# Mutations in a minibinder against precorrin-6A reductase

The target was precorrin-6A reductase from Alphaproteobacteria, an enzyme of vitamin B12 biosynthesis. The site combined helical surface rich in small side chains with neighbouring loops bearing prolines and polar residues. All structures and binding effects described here were computed, and none is an experimental observation.

Target sequence: MRILILGGTTEASELAQLLAGDRRFDTTLSLAGRTSTPRPQPLPTRIGGFGGIAGLEAWLRDHAVDAVIDATHPYADQISRHAVAACTALSLPLASIQRAEWHRQAGDNWIEVASAETAVGALGSEASRVFLSLGRLELAAFAAAPQHHYIARTIDPPGDIALPPDIRFIRDRGPFDRAKEHAFLAEERIAVVVSKNSGGAATYPKIAAARQLGIPVVMISRPEKPHGVALDGARAALQWLETQLAHRPAPASRRSV

Starting binder, 63 residues: SSEEYWEKIEKAMKEILDKLDEEEREKILKNAKKAFEIKKAEGNEAAAKSLAKVLEKYTGKKF

The two are predicted to dock like this:
């Protein structure tokens, strides 16, 4: 049974580990065009976009994919729209791993906004020191508030995008912990953090550190993100795949190993 | 060049401002005005010129 995982999350990596060496599934992991130096993966891996809905359809057809798991980041709404459209067109099973949002706790000072563009306005007009915990493409919005001192943490190089004139980059893939994030925010004298509500444990330490230091967080709300069958984590995805395998016609020689 | 950089900033600011309603635009224009004052005081003519063009387009005032 041939599987495509749309990855980029901890849940995708967990599912990839569960499927590693499982001869029932011939699985490809797809990662977005992040860096040219991805981390080692336990499955055959492709990097980059598909070329829209039509490109994804062609890829699924050319590789004879039997089912798709969308395990993309909650903010990756475009690829999820493409996956729903392509799987609908090809009558392929699609399921989606959903990650719960972080919820405000006592001591949090969150300023909730709809987008990177509205996050810029939430920073106020007086120059301050701003930590941008965002993807490279979202940084361009902050060119509209060039008075601030920005520190951005990203894996990808900035490339040829318009950036604010006073921005410094830190490249760090993690793992992150509260003590390191607390030290970072304090040492850099960060006055405000800009973050997505990514959910999960891996990137939460910066939010907990901001709470400890009394630093406000401009929190960008999740976009609408279409999905297939909703799944709660990597083991639910494995169980769903086993259900799909059980419903297939059984010519014993269909899969070579 | 500094001129090429600030022309990119001007274009990016206009694209953002065109997406926003009037209330959100006012926040961005307040930022642009502060940045213009800073860059003018620094003697950065390319920055001041590009920021002034954005401010004039969206406020109708001369800068």
């Amino acid at each position: 049974m041939r599987i495509l995982i749309l990855g980029g999350t901890t849940e995708a990596s967990e599912l990839a580990q569960l499927l590693a060496g499982d001869r029932r599934f011939d699985t490809t992991l797809s990662l977005a065009g992040r860096t040219s130096t991805p981390r080692p993966q336990p499955l055959p891996t492709r990097i980059g976009g598909f070329g829209g809905i039509a490109g994804l359809e062609a890829w699924l057809r050319d590789h004879a994919v039997d089912a798709v798991i969308d395990a993309t980041h909650p903010y990756a709404d475009q690829i999820s729209r493409h996956a729903v459209a392509a799987c609908t067109a090809l009558s392929l099973p699609l399921a989606s791993i959903q990650r719960a949002e972080w919820h405000r706790q006592a001591g949090d000072n969150w300023i909730e906004v709809a987008s990177a563009e509205t996050a810029v306005g939430a920073l106020g007009s007086e120059a301050s020191r701003v930590f941008l915990s965002l993807g490279r493409l979202e940084l361009a919005a902050f060119a509209a508030a060039p008075q601030h001192h920005y520190i951005a943490r990203t894996i990808d190089p900035p490339g040829d995008i318009a950036l604010p004139p006073d921005i410094r980059f830190i490249r760090d893939r993690g793992p992150f912990d509260r003590a390191k994030e607390h030290a970072f925010l304090a040492e850099e004298r960060i006055a405000v953090v800009v973050s997505k509500n990514s959910g999960g444990a891996a990137t939460y330490p910066k939010i907990a550190a901001a709470r400890q230091l009394g630093i406000p967080v401009v929190m960008i709300s999740r976009p609408e993100k279409p999905h297939g069958v909703a799944l709660d984590g990597a083991r639910a995805a494995l169980q769903w795949l086993e259900t799909q395998l059980a419903h297939r016609p059984a010519p014993a020689s269909r899969r070579s190993v | 060049s500094s001129e090429e950089y600030w022309e990119k900033i001007e274009k990016a600011m206009k694209e953002i401002l065109d997406k926003l309603d009037e209330e959100e635009r006012e926040k961005i224009l307040k930022n642009a005005k502060k940045a213009f004052e800073i860059k003018k005081a620094e003697g950065n003519e390319a920055a001041a010129k590009s920021l002034a063009k954005v401010l004039e387009k969206y406020t109708g005032k001369k800068f």

On binder helix 1, Y5 and W6 lay against the target's prolines, M13 and I16 covered target A144 and A141, and K8 and K19 formed salt bridges. Helix 2 ran past target T118, V120 and G121 toward E126, P146 and Q147. Each candidate was compared with the template, meaning the best design up to that point.

## Y5L and K8E

The Y5L/K8E candidate ranked lower than the starting design and could not be placed reliably. Binder Y5 had hydrogen-bonded to the target's L163 backbone and rested on P165, while K8 had paired with target D160. Leucine cannot donate that hydrogen bond and glutamate may repel D160, so either could have contributed.

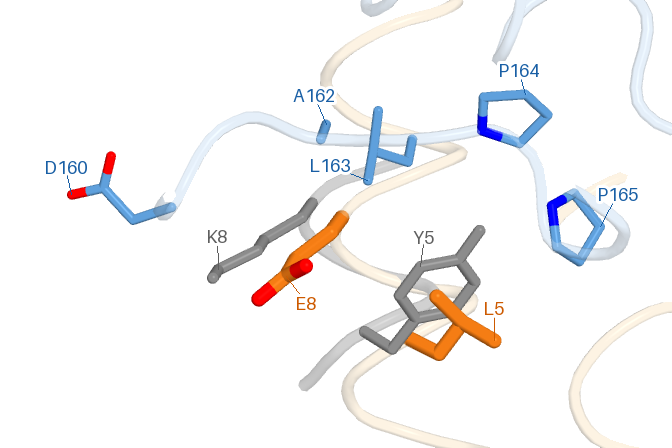
Y5L and K8E near target D160, L163 and P165, with old side chains gray, new ones orange and target residues blue. Throughout, dashed lines are the polar contacts of just the one model drawn; some don't hold up in repeat predictions, and the text doesn't count them.

## K27N and N31K

Combining K27N with N31K gave a large predicted loss. Binder K27 had lain over target G121, and N31 had contacted A145 and hydrogen-bonded to Q147. No dependable pose emerged, possibly because a long, charged lysine suited the small amide's place poorly.

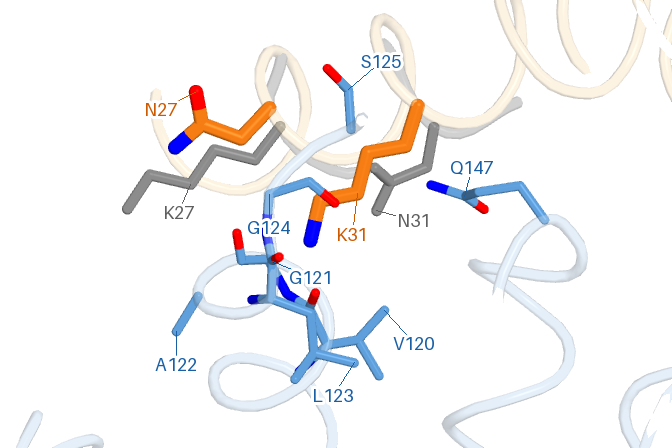
N31K and K27N overlaid on the template pose, near target G121, S125 and Q147.

## K8Y and L20Y

K8Y with L20Y ranked far lower, leaving the binding mode uncertain. The pair removed the lysine that bridged to target D160 and enlarged a binder loop residue that had only grazed target E117 and T118. Lost charge pairing or added bulk may have been responsible.

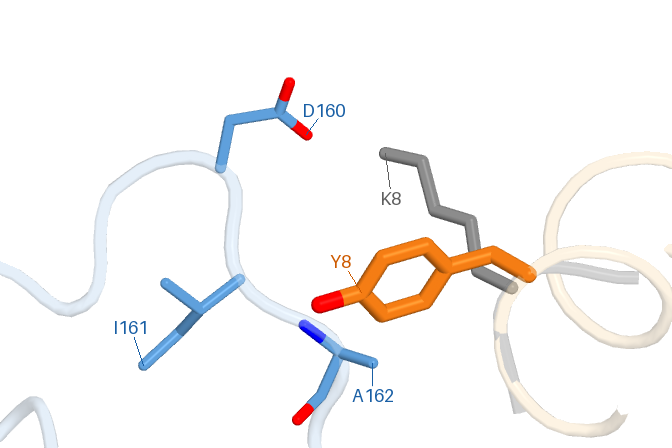
K8Y superimposed on the template pose, beside target D160, I161 and A162.

## K14E and K39Y

K14E and K39Y produced a large predicted gain, and this candidate became the template. Neither lysine had made a lasting target contact, nor did E14. Binder Y39, however, lay against target P146 and hydrogen-bonded to its backbone. Binder N31 also gained a bond to the target's S125 backbone while losing contact with A145. Aromatic rings pack well against proline, making Y39 the likelier contributor, although it was not tested alone.

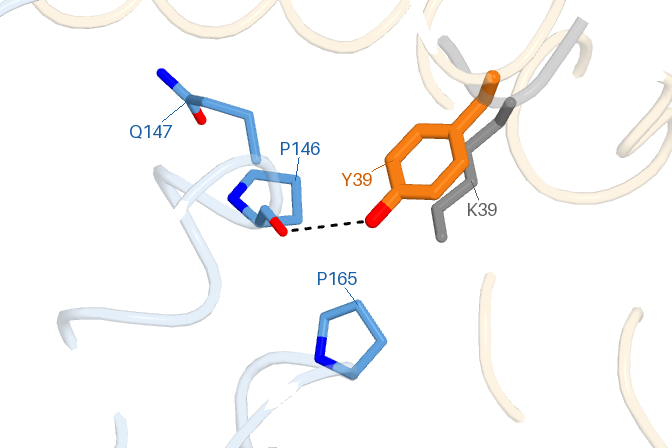
K39Y with target P146, Q147 and P165.

## E24I and N31D

E24I plus N31D was predicted to impair binding severely, and no reliable complex was obtained. Binder E24 had contacted target T118, and N31 had bonded to the S125 backbone. Aspartate lacks asparagine's side-chain donor and adds a charge that may be costly to bury.

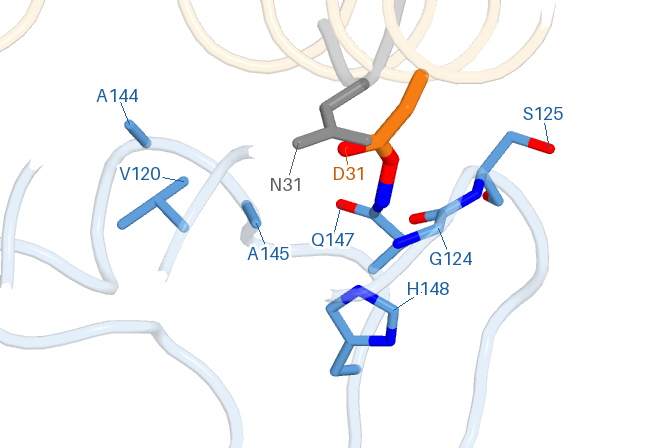
N31D among target V120, S125, A145 and Q147.

## A12V and I16M

With A12V and I16M, the design ranked higher, and both mutations were carried forward. Binder V12 lightly touched target A140, A141 and A144 as well as the earlier A143 and A162. M16 kept the isoleucine's contacts with target E117 and A141 and also reached A144. Fuller nonpolar coverage of this alanine patch plausibly outweighed the loss of the salt bridge from binder K8 to target D160.

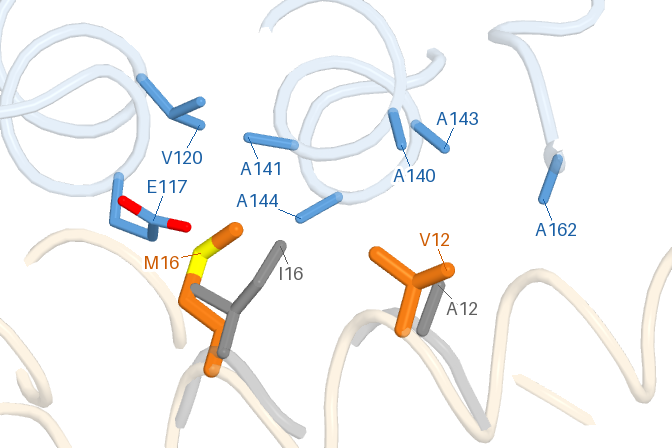
I16M and A12V beside target E117, A141, A143 and A144.

## E24S and I28Y

A large predicted loss followed E24S and I28Y. Binder E24 and I28 had rested on target T118 and V120, respectively, whereas the candidate had no credible placement. Serine may have been too short, or tyrosine too bulky for the space between the helices.

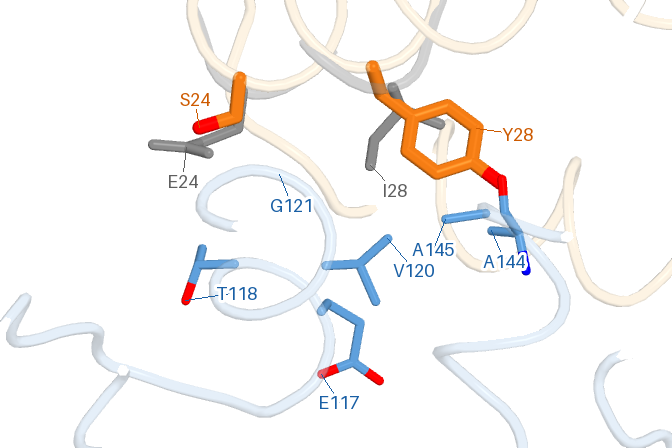
I28Y and E24S overlaid on the template pose, near target T118, V120 and G121.

## Y5I and K27T

Y5I with K27T ranked lower. Binder T27 still met target G121, but I5 lost the tyrosine's hold on L163 and P165, and helix 2 lost packing against T118, V120 and S125. New contacts from binder K8 and I9, including the restored bridge to target D160, apparently did not compensate.

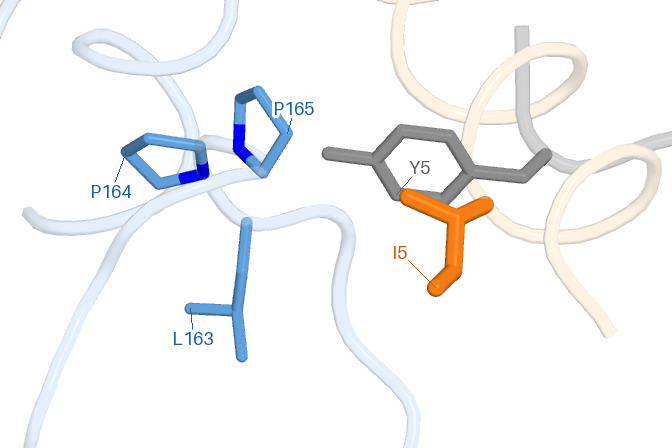
Y5I beside target L163, P164 and P165.

## K27S and I28F

K27S and I28F were predicted to impair binding greatly. The binder adopted another pose, in which S27 hydrogen-bonded to target E126 and F28 met P146 and Q147, replacing contacts with G121 and V120. As with I28Y, an aromatic ring may have fitted poorly beside target V120.

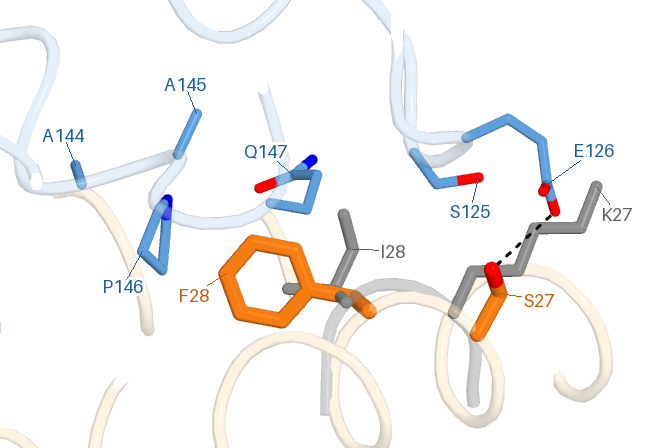
I28F and K27S near target E126, P146 and Q147, with the old binder laid onto the new pose.

## I9V and Y39W

I9V and Y39W left the ranking essentially unchanged, and the template was retained. Binder V9 preserved contact with target A143. W39 lost the backbone hydrogen bond but spread across target P146, Q147 and P165, suggesting that broader packing could substitute. Binder Y5 and N31 also gained packing, while K19 lost its bridge to target E117.

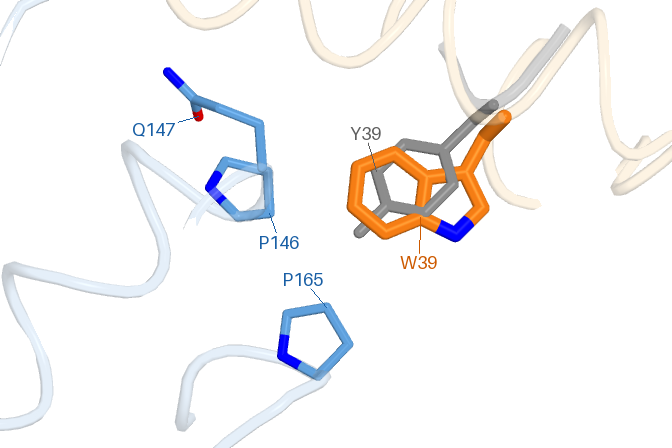
Y39W with target P146, Q147 and P165.

## L20K and K30Q

The L20K/K30Q candidate ranked far lower and changed pose. Binder L20 had only brushed target E117 and T118, as K30 had S125, and neither replacement held a steady contact. Such marginal contacts did not explain so large an effect.

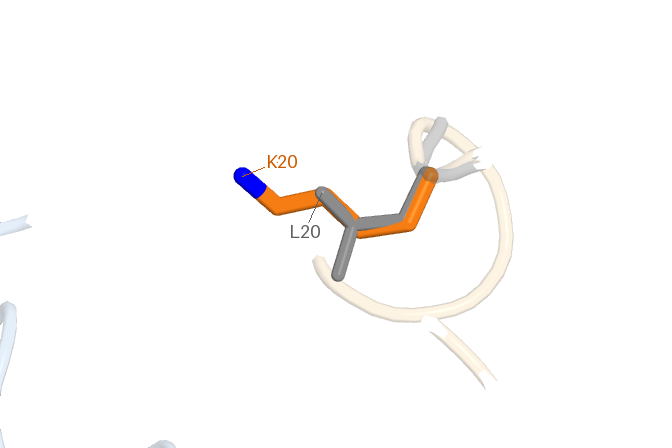
L20K with the old binder laid onto the new pose and no target residue close enough to draw.

## Y5M and K19L

Predicted binding was about the same with Y5M and K19L, which were not adopted. Binder M5 kept contact with target P165 without the L163 hydrogen bond, and L19 gave up the E117 salt bridge. Compensation may have come from binder K8, I9 and V12, which gained interactions with target D160, P165 and A141, respectively.

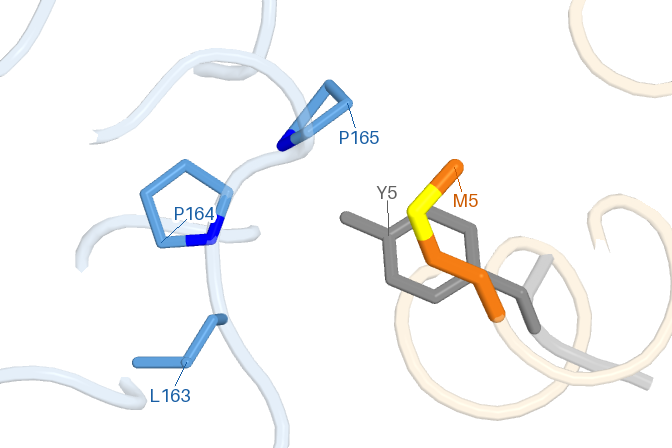
Y5M beside target L163, P164 and P165.

## K8A and E24Q

K8A with E24Q brought a large predicted loss and no trustworthy pose. Binder K8 had only skimmed target A162 in this template, and glutamine is close in size to the E24 that had rested on target T118. The contacts offered no clear explanation.

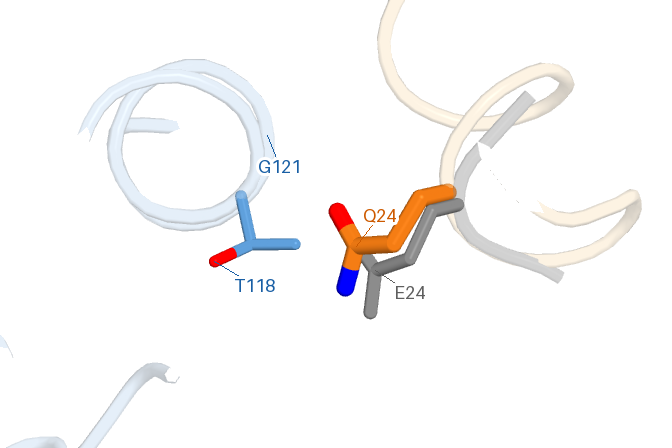
E24Q near target T118 and G121.

## I9V and V12R

Pairing I9V with V12R put the candidate far lower in the ranking, with its position unresolved. Binder I9 had contacted target A143, and V12 had faced the surrounding alanines. Since I9V had been tolerated alongside Y39W, the likelier cause was a large, charged arginine over this nonpolar patch.

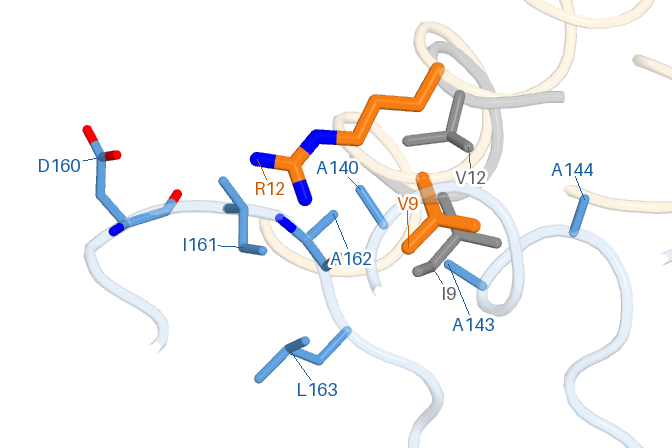
V12R and I9V superimposed on the template pose, near target A140, A143 and A144.

## W6V and Y39V

W6V and Y39V were predicted to impair binding sharply. Binder W6 had covered target P146 and P165, whereas V6 made no persistent contact. V39 touched P146 and Q147 without the hydrogen bond, and binder A35 left P146. New contacts from binder K8 and N31 seemingly could not replace the aromatic cover on the prolines.

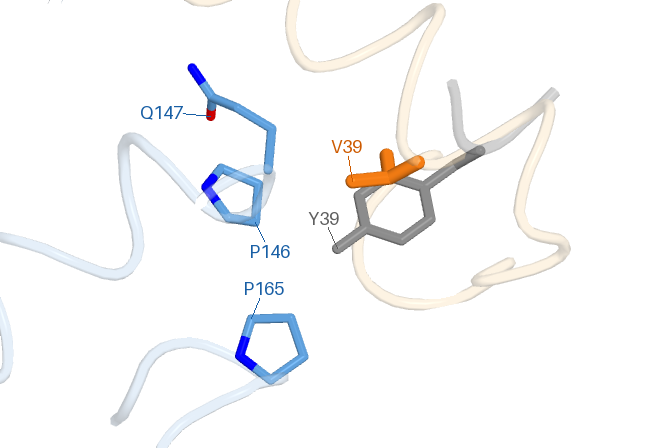
Y39V with target P146, Q147 and P165.

## Y5F and I9V

Y5F plus I9V ranked far lower and yielded no convincing complex. Phenylalanine lacks the hydroxyl available to bond with the target's L163 backbone, and valine shortened the side chain facing A143. Yet earlier candidates had tolerated both V9 and the loss of that bond, so the contacts left this result unexplained.

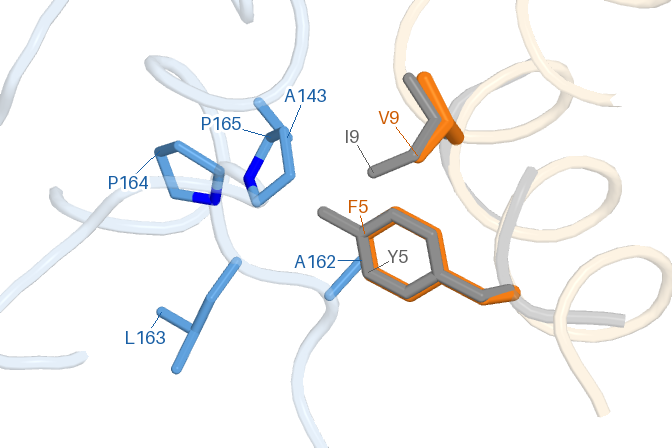
Y5F and I9V overlaid on the template pose, near target A143, L163 and P165.

## K34N and Y39L

The predicted loss from K34N and Y39L was large, and the pose was uncertain. Binder K34 had touched target S125 and paired with E126, while Y39 had engaged P146. Removing both the charge and the hydrogen-bonding ring may have loosened helix 2 from both target loops.

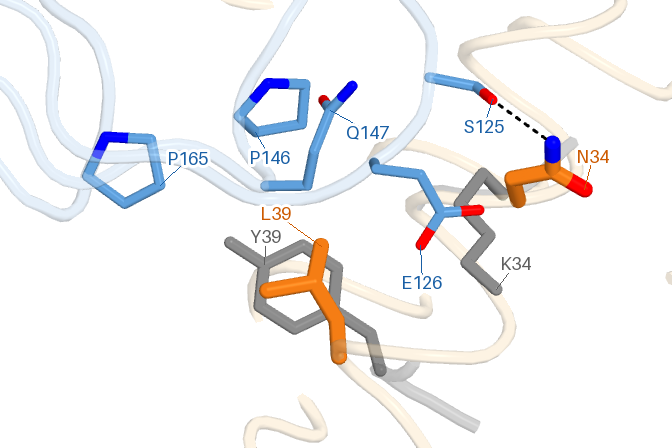
Y39L and K34N near target S125, E126 and P146.

## E24L and N31S

E24L with N31S ranked about level with the template and was not kept. Binder L24 maintained packing against target T118, suggesting that a charge was not essential there. S31 hydrogen-bonded to target Q147 instead of the S125 backbone, apparently a comparable exchange.

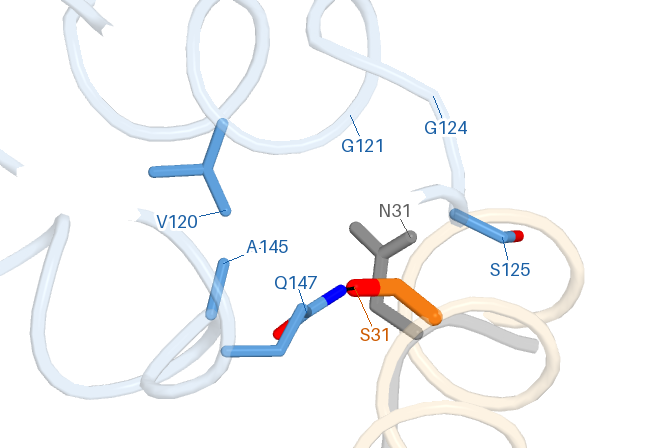
N31S among target G121, S125, A145 and Q147.

## The final design

The best design carried K14E, K39Y, A12V and I16M. It ranked far higher than the start, and its interface was predicted with confidence.

Final sequence: SSEEYWEKIEKVMEEMLDKLDEEEREKILKNAKKAFEIYKAEGNEAAAKSLAKVLEKYTGKKF

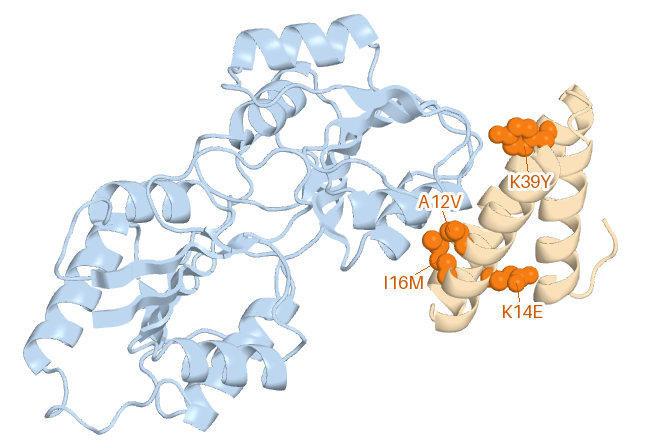
The final complex, with the target pale blue, the binder pale orange and side chains that differ from the start as orange spheres.

## What the target wants from a binder

The predictions favored aromatic cover for target P146 and P165, supplied by binder W6 and by tyrosine or tryptophan at position 39. Nearby, position 5 accepted tyrosine or methionine. The target's alanine patch was best served by nonpolar binder residues I9, V12, M13 and M16.

Along binder helix 2, the preferred arrangement placed glutamate or leucine at 24 against target T118, K27 over G121, I28 against V120, a small neutral hydrogen-bonding residue at 31, and K34 beside E126. The salt bridges from binder K8 and K19 each appeared dispensable.

The predictions disfavored candidates with arginine at binder position 12, aromatics at 28, charge at 31, aliphatic residues at 39, or replacements of L20. Because mutations always came in pairs, these single-position preferences remain inferences.